The target is an HTH arsR-type domain-containing protein from Cyanobacteriota.

Target sequence (residues cited without a prefix): MKRTLELNQLEKLADRFKILSEASRLQILQAICQDERSVSEICDRTKLNQANVSKHLQLLKSAGVVACRRVGICRYYRIIDLDLLDLCSRGDRQIEPES

Starting antibody Fv (heavy chain H: and light chain L:, each numbered sequentially): VH: EVQLVESGGGLVQPGGSLRLSCAASGFTSDDPRMNWVRQAPGKGLEWVGEISEGLLGITTHYAESVKGRFTISRDDSKNSLYLQMNSLKTEDTAVYYCARLLVIVDEDDNVHIFVDPWGQGTTVTVSS VL: DIVMTQTPLSLSVTPGQPASISCKSSQSVRIKRGENLLNWVLQKPGQSPQRLIYEASNRFSGVPDRFSGSGSGTDFTLKISRVEAEDVGVYYCMQLKRPYTFGQGTKLEIK

Folding the sequences together gives this model.
């Protein structure tokens, strides 16, 4: 078995797992996979309360996974992680990671 | 400002192997998406593959024409990108460029997705 | 794969006259209600590709304002309002939905 990850590589890996370890965040990502959506639309689709959804969206935004577009007083969120978008835009097996 | 410099090109026989390097200098942002693009003599540009790091981890993707023969890797400690080319064919003869793709969000929450910079290229000739 | 079709493939222009290059994709290159993942690059004779325009219409720093891009979804246009001698080269559109693909290139020459 080969390898030893450096400490900064381990920290990046741990941060990634923290983002992915929350079912609520995965539900939110699923809700915006096909189109951008407002916080209220995300709440309706996920059945999560607004404070919870907003908190997770801020974490995802800080991690570079989603972006916010303002239209008047409304905020719309969409996925900008291009690898994740690739998974979303394909409805079949073509989007599986390749070695 | 970031500059990309390719190296490792040369003459190789069909079925042979060659490893290309792309060295980045200057400031390098976290988690850049790095690409190889090639151009056969007298032809247009053709994407070869990409290595990126994001939420889904480090991923690689390849054009169908090179899948299974070429491998992209990265050494962040050396700010270097590599293209390992195996089972080379005469149709792999080209100038090979590395290029960086960025996704950035500015202070007004606008998203910018672009390719910059391009390297100067290194020439690979696969010939008997 | 998304096929990118450029027209014309060759263009000969008198200095000072406008030029227009079309790029059409076989599928939308826009991410859902967001950015058009379409770049324009120029390859001058004997040089590597260089950046011109990203997301269909945004000029990179240092690119003269005589270059403009437009379009959305599947139909894109690069315009040069007044062609200069330094604009000679091959222009490529490049779409950024993996696998990434290029148009065939448009060679711009001066009459």
């Amino acid at each position: 078995m080969k390898r030893t990850l450096e400490l900064n590589q381990l920290e990046k890996l741990a941060d990634r797992f923290k983002i992915l370890s929350e079912a609520s965040r995965l539900q939110i990502l699923q809700a915006i996979c096909q189109d951008e959506r407002s916080v209220s639309e995300i709440c309706d689709r996920t059945k999560l309360n607004q404070a919870n959804v907003s908190k997770h969206l801020q974490l995802l935004k800080s991690a570079g996974v989603v972006a916010c577009r303002r239209v008047g007083i409304c905020r719309y969120y969409r996925i900008i992680d291009l690898d994740l978008l690739d998974l979303c835009s394909r409805g079949d097996r073509q989007i599986e990671p390749e070695s | 400002e970031v500059q990309l410099v390719e190296s490792g090109g040369g003459l190789v026989q069909p079925g042979g192997s060659l490893r290309l390097s792309c060295a980045a200098s200057g400031f390098t942002s976290d988690d850049p998406r790095m690409n190889w693009v090639r151009q056969a003599p007298g032809k247009g540009l053709e994407w070869v593959g990409e290595i990126s790091e994001g939420l889904l981890g480090i991923t690689t993707h390849y054009a169908e024409s090179v899948k299974g023969r070429f491998t992209i890797s990265r050494d962040d400690s050396k700010n270097s990108l590599y293209l390992q080319m195996n089972s080379l064919k005469t149709e792999d003869t080209a100038v090979y460029y590395c290029a960086r793709l960025l996704v950035i969000v500015d202070e007004d929450d606008n998203v910018h997705i672009f390719v910059d910079p391009w390297g100067q290229g290194t020439t690979v000739t696969v010939s008997s | 794969d998304i096929v990118m079709t450029q027209t014309p493939l060759s263009l000969s222009v008198t200095p000072g006259q406008p030029a227009s290059i079309s790029c059409k994709s076989s599928q939308s290159v826009r991410i859902k209600r967001g950015e058009n993942l379409l770049n324009w690059v120029l390859q001058k004779p004997g040089q590597s590709p260089q950046r011109l325009i990203y997301e269909a219409s945004n000029r990179f720093s240092g690119v003269p304002d005589r270059f403009s891009g437009s379009g959305s979804g599947t139909d894109f246009t690069l315009k040069i309002s007044r062609v200069e001698a330094e604009d000679v080269g091959v222009y490529y559109c490049m779409q950024l939905k993996r696998p990434y693909t290029f148009g065939q290139g448009t060679k711009l020459e001066i009459k």

All structures and binding changes described here are computed, not measured.

## Round 1: H:E53Y

With H:E53Y in CDR-H2, predicted affinity is lower. The glutamate forms a salt bridge with R16, whereas tyrosine lies against L5 and Q9 and hydrogen-bonds to Q9. Nearby hydrogen bonds from H:G54 to R16 and H:S52 to D83 also disappear. The new contacts apparently cannot replace the charge pair and the loop interactions around it.

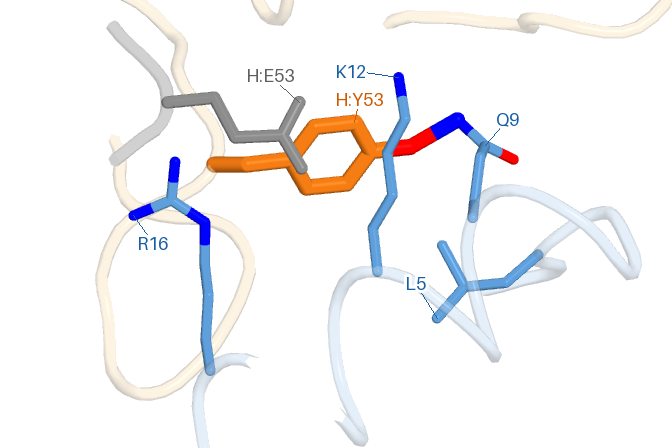
H:E53Y, with the old side chain in gray, the new one in orange, and target residues L5, Q9, K12 and R16 in blue. Throughout, dashed lines are the polar contacts of just the one model drawn; some don't hold up in repeat predictions, and the text doesn't count them.

## Round 2: L:E35Q

The CDR-L1 mutation L:E35Q is strongly disfavored by the calculation. Glutamate pairs with R78, and glutamine keeps its shape but removes its charge, which suggests that the salt bridge matters. The mutant cannot be placed reliably on the target, so its contacts are unknown.

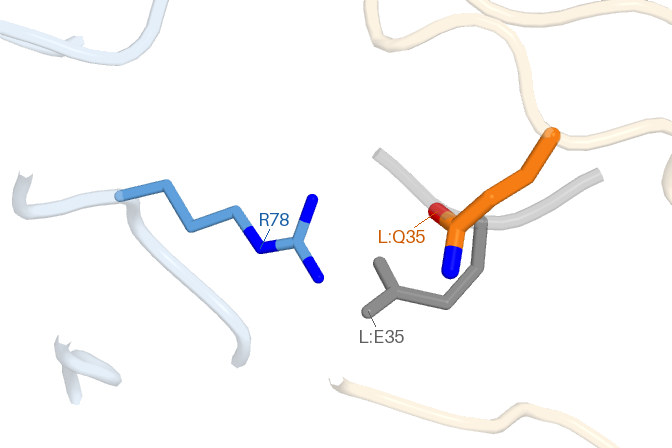
L:E35Q with target residue R78.

## Round 3: H:V103I

Computed binding goes down with H:V103I in CDR-H3. Valine rests against I80 and L82, while isoleucine keeps only L82. H:I113 also leaves L82, and H:L55 loses its backbone hydrogen bond to D81. Even one extra carbon may be enough to disturb a close fit.

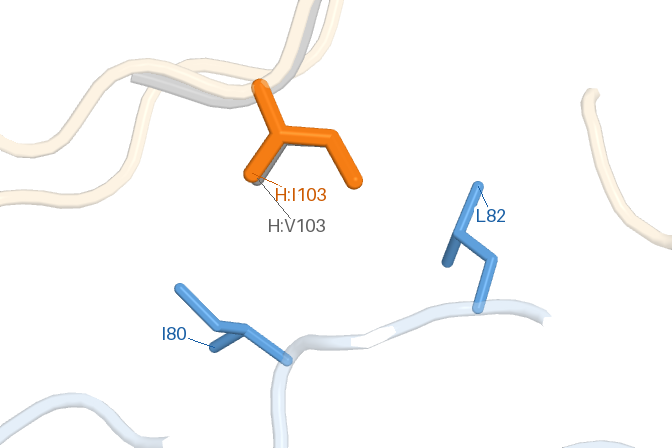
H:V103I beside target residues I80 and L82.

## Round 4: H:R33Y

H:R33Y, in CDR-H1, is favored by the calculation, and this variant replaces the start as the working design. Arginine touches L82 and forms a salt bridge with D83. Tyrosine gives up that bridge but stays against L82 and hydrogen-bonds to its backbone.

Meanwhile, D83 gains a hydrogen bond from H:H61 and is no longer close to the like-charged H:E50. A ring tipped with a hydroxyl plausibly suits a spot where a hydrophobic side chain adjoins accessible backbone.

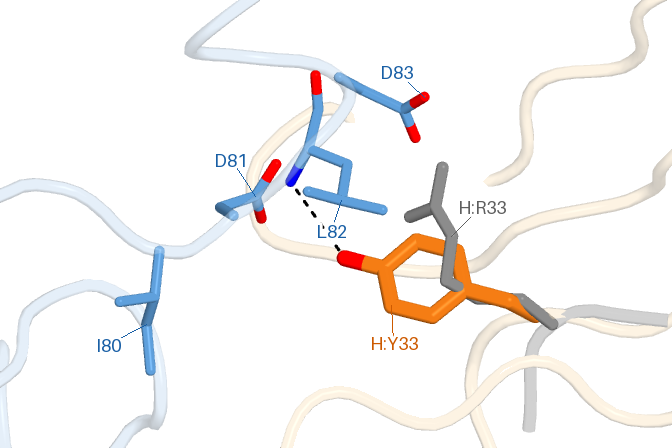
H:R33Y with target residues I80, D81, L82 and D83.

## Round 5: H:E107D

Predicted affinity is essentially unchanged by H:E107D in CDR-H3, and the mutation is not kept. Glutamate only grazes R70, and the shorter aspartate has no consistent target contact. There seems to be little here to lose.

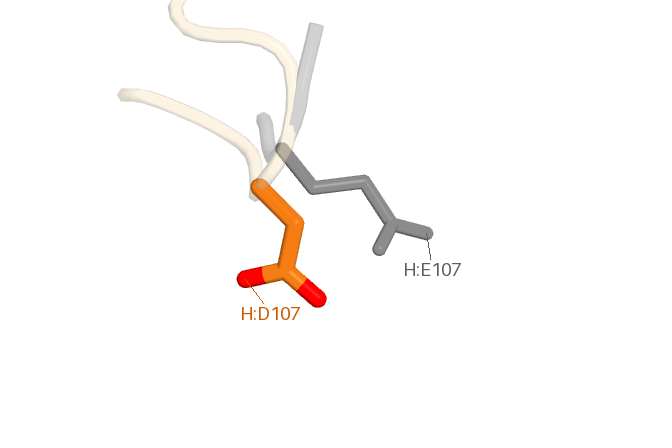
H:E107D, with no target residue near enough to be drawn.

## Round 6: H:L55V

H:L55V in CDR-H2 leaves computed binding about level, so leucine stays. Both residues sit against I19, L20 and V65 and make a backbone hydrogen bond to D81, and valine also meets L84. This hydrophobic patch appears to accept either aliphatic shape.

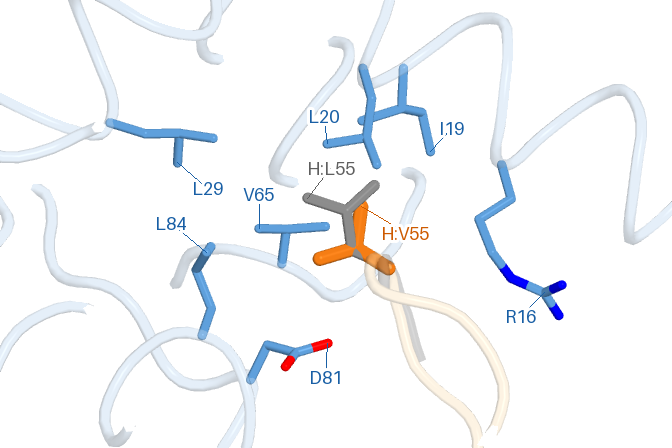
H:L55V among target residues I19, L20, V65, D81 and L84.

## Round 7: L:R33S

The calculation is roughly indifferent to L:R33S in CDR-L1, which is not carried forward. Arginine forms a salt bridge with E36 but also lies against the positively charged R78. Serine instead touches and hydrogen-bonds to R78. The lost attraction may be balanced by the new bond and the relief of repulsion.

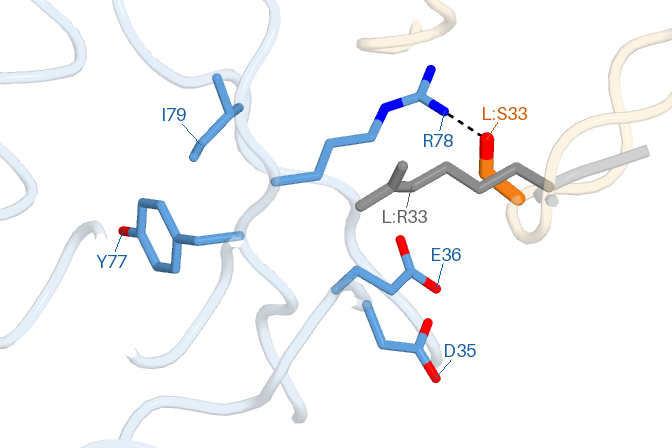
L:R33S near target residues D35, E36 and R78.

## Round 8: H:Y33H

With H:Y33H in CDR-H1, computed binding goes down. Histidine still contacts L82 but lacks tyrosine's hydrogen bond to its backbone, probably because it has less reach. The hydrogen bond from H:S52 to D83 also goes, as do salt bridges from H:D75 to R3 and H:D76 to K12.

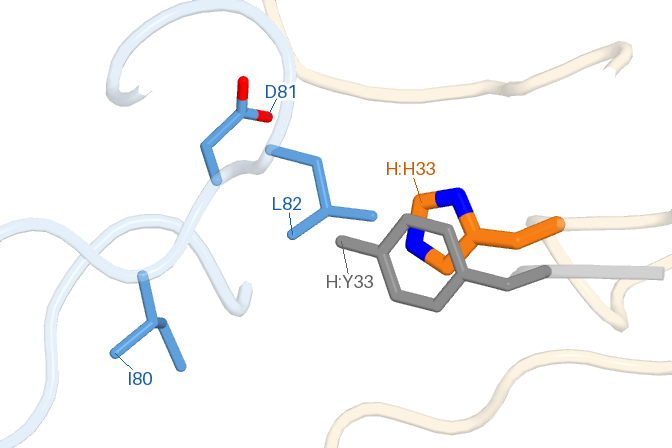
H:Y33H with target residues I80, D81 and L82.

## Round 9: L:K32N

L:K32N in CDR-L1 makes no clear difference to predicted affinity, and lysine is retained. Lysine hydrogen-bonds to the backbone of Q34, whereas asparagine leans on R78. Among other shifts, L:I31 gains contact with L85 and L:R33 stops packing against R78. These exchanges seem to cancel.

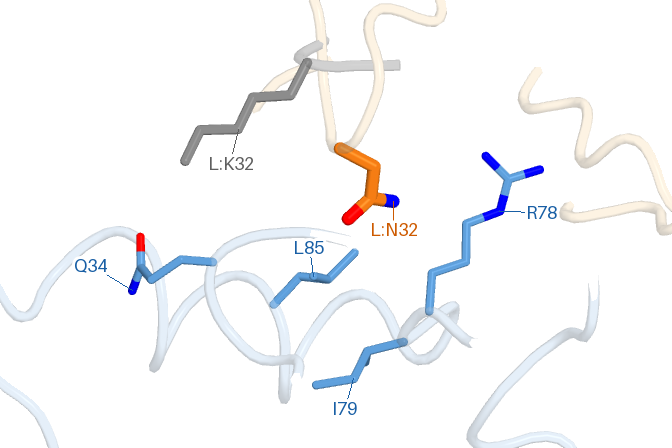
L:K32N with target residues Q34, R78, I79 and L85.

## Round 10: H:D109G

Predicted affinity is higher with H:D109G in CDR-H3, which joins H:R33Y in the working design. Aspartate contacts C68 and forms a salt bridge with R70, while glycine merely brushes A67, C68 and R69. That exchange alone does not explain the gain. However, H:V105 now rests on A67, so a small, flexible glycine may let the loop settle along this target strand.

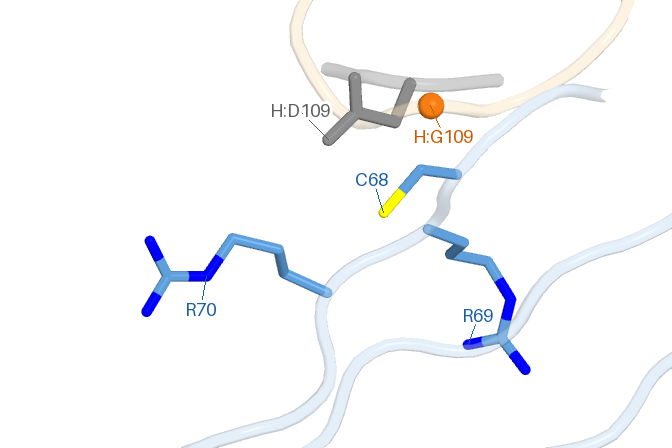
H:D109G alongside target residues C68, R69 and R70.

## Round 11: H:P32K

Computed binding holds about steady with H:P32K in CDR-H1, and the working design keeps proline. Proline has no persistent contact with the target, and lysine only skims G64. The added charge apparently finds no partner.

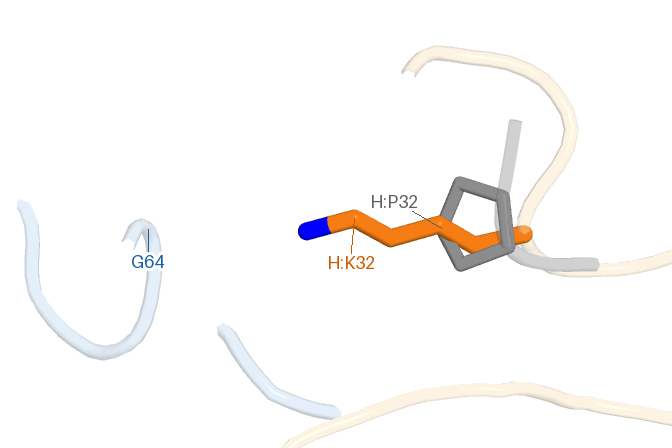
H:P32K near target residue G64.

## Round 12: L:R98L

The calculation disfavors L:R98L in CDR-L3. Arginine lies against L82 and forms salt bridges with D83 and D86, whereas leucine scarcely reaches D86. This acidic stretch of helix seems to call for a long, positively charged side chain, and leucine supplies neither the reach nor the charge.

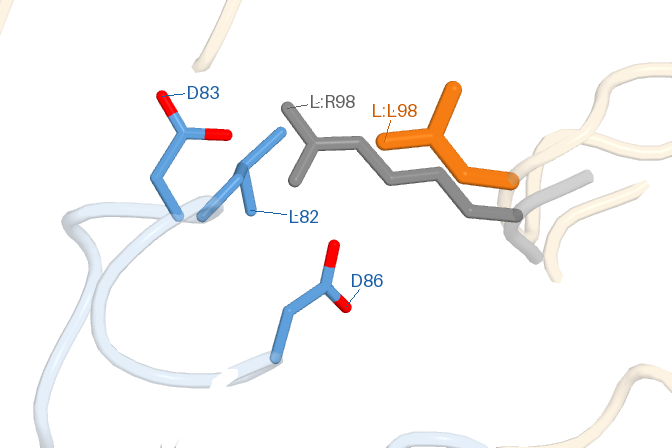
L:R98L with target residues L82, D83 and D86.

## Round 13: H:L55R

With H:L55R in CDR-H2, predicted affinity is much lower. Leucine's packing against I19, L20 and V65 is lost, along with its backbone hydrogen bond to D81. Arginine instead touches A63 and makes a backbone hydrogen bond to R16, while H:E53 loses its salt bridge to R16. The patch that accepts leucine or valine probably cannot bury a large charged group, forcing a rearrangement.

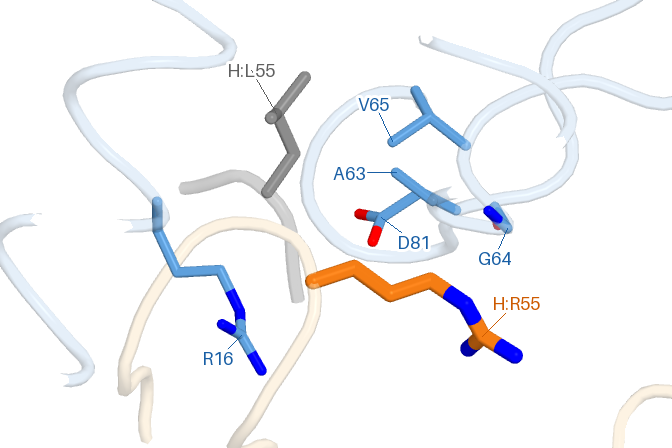
H:L55R, with the old binder laid onto the new pose, near target residues R16, A63, V65 and D81.

## Round 14: H:Y33I

H:Y33I in CDR-H1 sends computed binding down. Isoleucine hardly meets L82 and has no hydroxyl to bond to its backbone. A salt bridge from H:D31 to K12 and a hydrogen bond from H:T59 to D83 appear but do not compensate. Of the residues tried here, only tyrosine combines packing with the backbone bond, which likely explains its advantage.

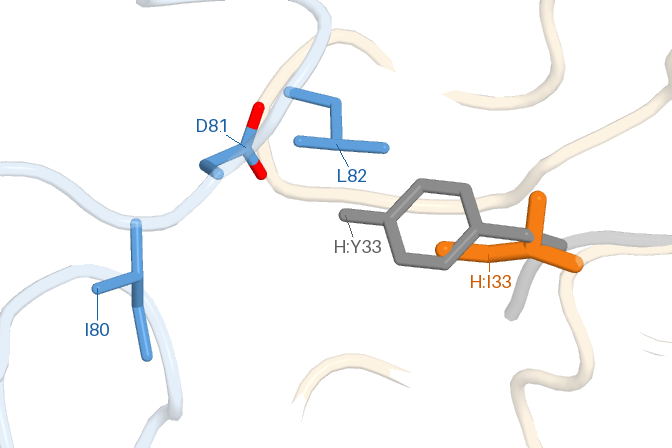
H:Y33I beside target residues I80, D81 and L82.

## Round 15: H:E53W

The CDR-H2 mutation H:E53W is disfavored by the calculation. In the working design, glutamate forms salt bridges with K12 and R16. Tryptophan lies against Q9 and R16 but cannot pair charges. As with tyrosine in round 1, aromatic surface seems a poor substitute for an acid facing this basic helix.

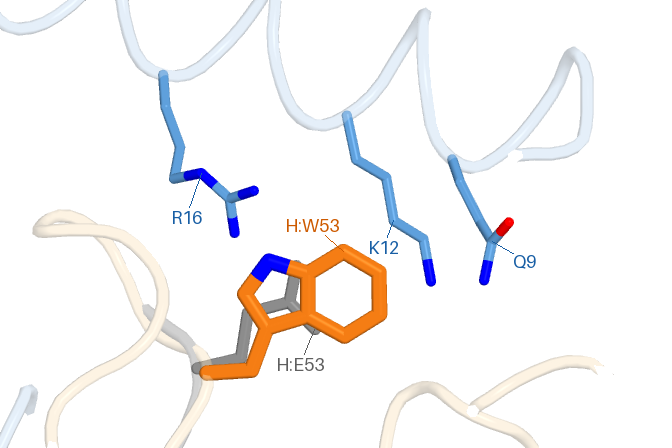
H:E53W with target residues Q9, K12 and R16.

## Round 16: L:R33Y

Computed binding goes up with L:R33Y in CDR-L1, and the mutation is kept. Arginine contacts E36 and R78, with a salt bridge to E36, but sits near the like-charged R69. Tyrosine fits against D35, E36, R78 and L85 and hydrogen-bonds to the backbone of target residues I32 and I79. Serine also removed the charge, without a predicted gain, so the benefit probably comes from the broader packing and the backbone bonds.

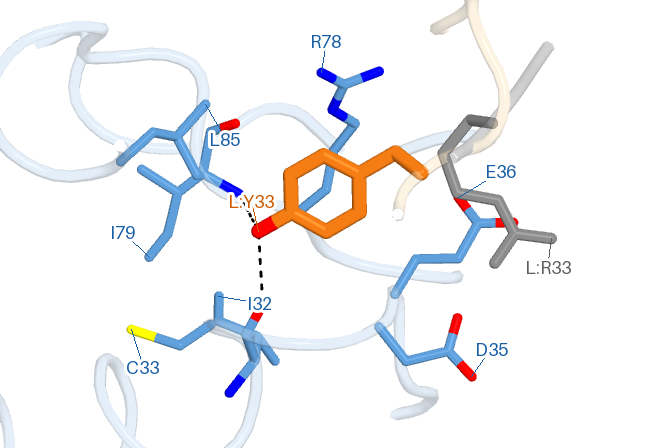
L:R33Y among target residues I32, D35, E36, R78, I79 and L85.

## The final design

The best design in the series carries H:R33Y + H:D109G + L:R33Y. Its predicted affinity is much higher than that of the start, and its interface is modelled with confidence.

Final sequence: VH: EVQLVESGGGLVQPGGSLRLSCAASGFTSDDPYMNWVRQAPGKGLEWVGEISEGLLGITTHYAESVKGRFTISRDDSKNSLYLQMNSLKTEDTAVYYCARLLVIVDEDGNVHIFVDPWGQGTTVTVSS VL: DIVMTQTPLSLSVTPGQPASISCKSSQSVRIKYGENLLNWVLQKPGQSPQRLIYEASNRFSGVPDRFSGSGSGTDFTLKISRVEAEDVGVYYCMQLKRPYTFGQGTKLEIK

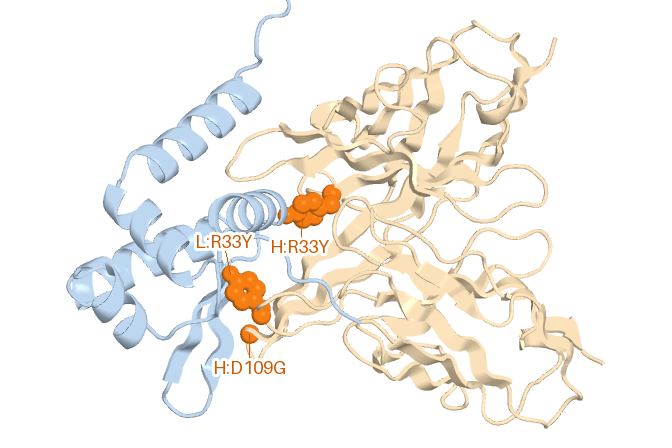
The whole final complex, with the target in pale blue, the binder in pale orange, and side chains that differ from the start as orange spheres.

## What this target wants from a binder

The predictions favor tyrosine at both H:33 and L:33, where it combines packing with hydrogen bonding to the target backbone. They also favor aliphatic residues on the hydrophobic patches: leucine or valine at H:55 against I19, L20 and V65, and valine at H:103 beside L82. Glycine is preferred to aspartate at H:109, perhaps because it helps the loop fit.

Around these contacts, the calculation favors matched charges: glutamate at H:53 for R16, glutamate at L:35 for R78, and arginine at L:98 for D83 and D86. Positions H:32, H:107 and L:32 tolerate the substitutions tried.

The largest predicted penalties come from placing arginine at H:55 and from neutralizing L:E35, although the latter has no reliable structure to explain it. The predictions also argue against aromatics at H:53, leucine at L:98, extra bulk at H:103, and replacing H:Y33 with a residue that misses the backbone of L82.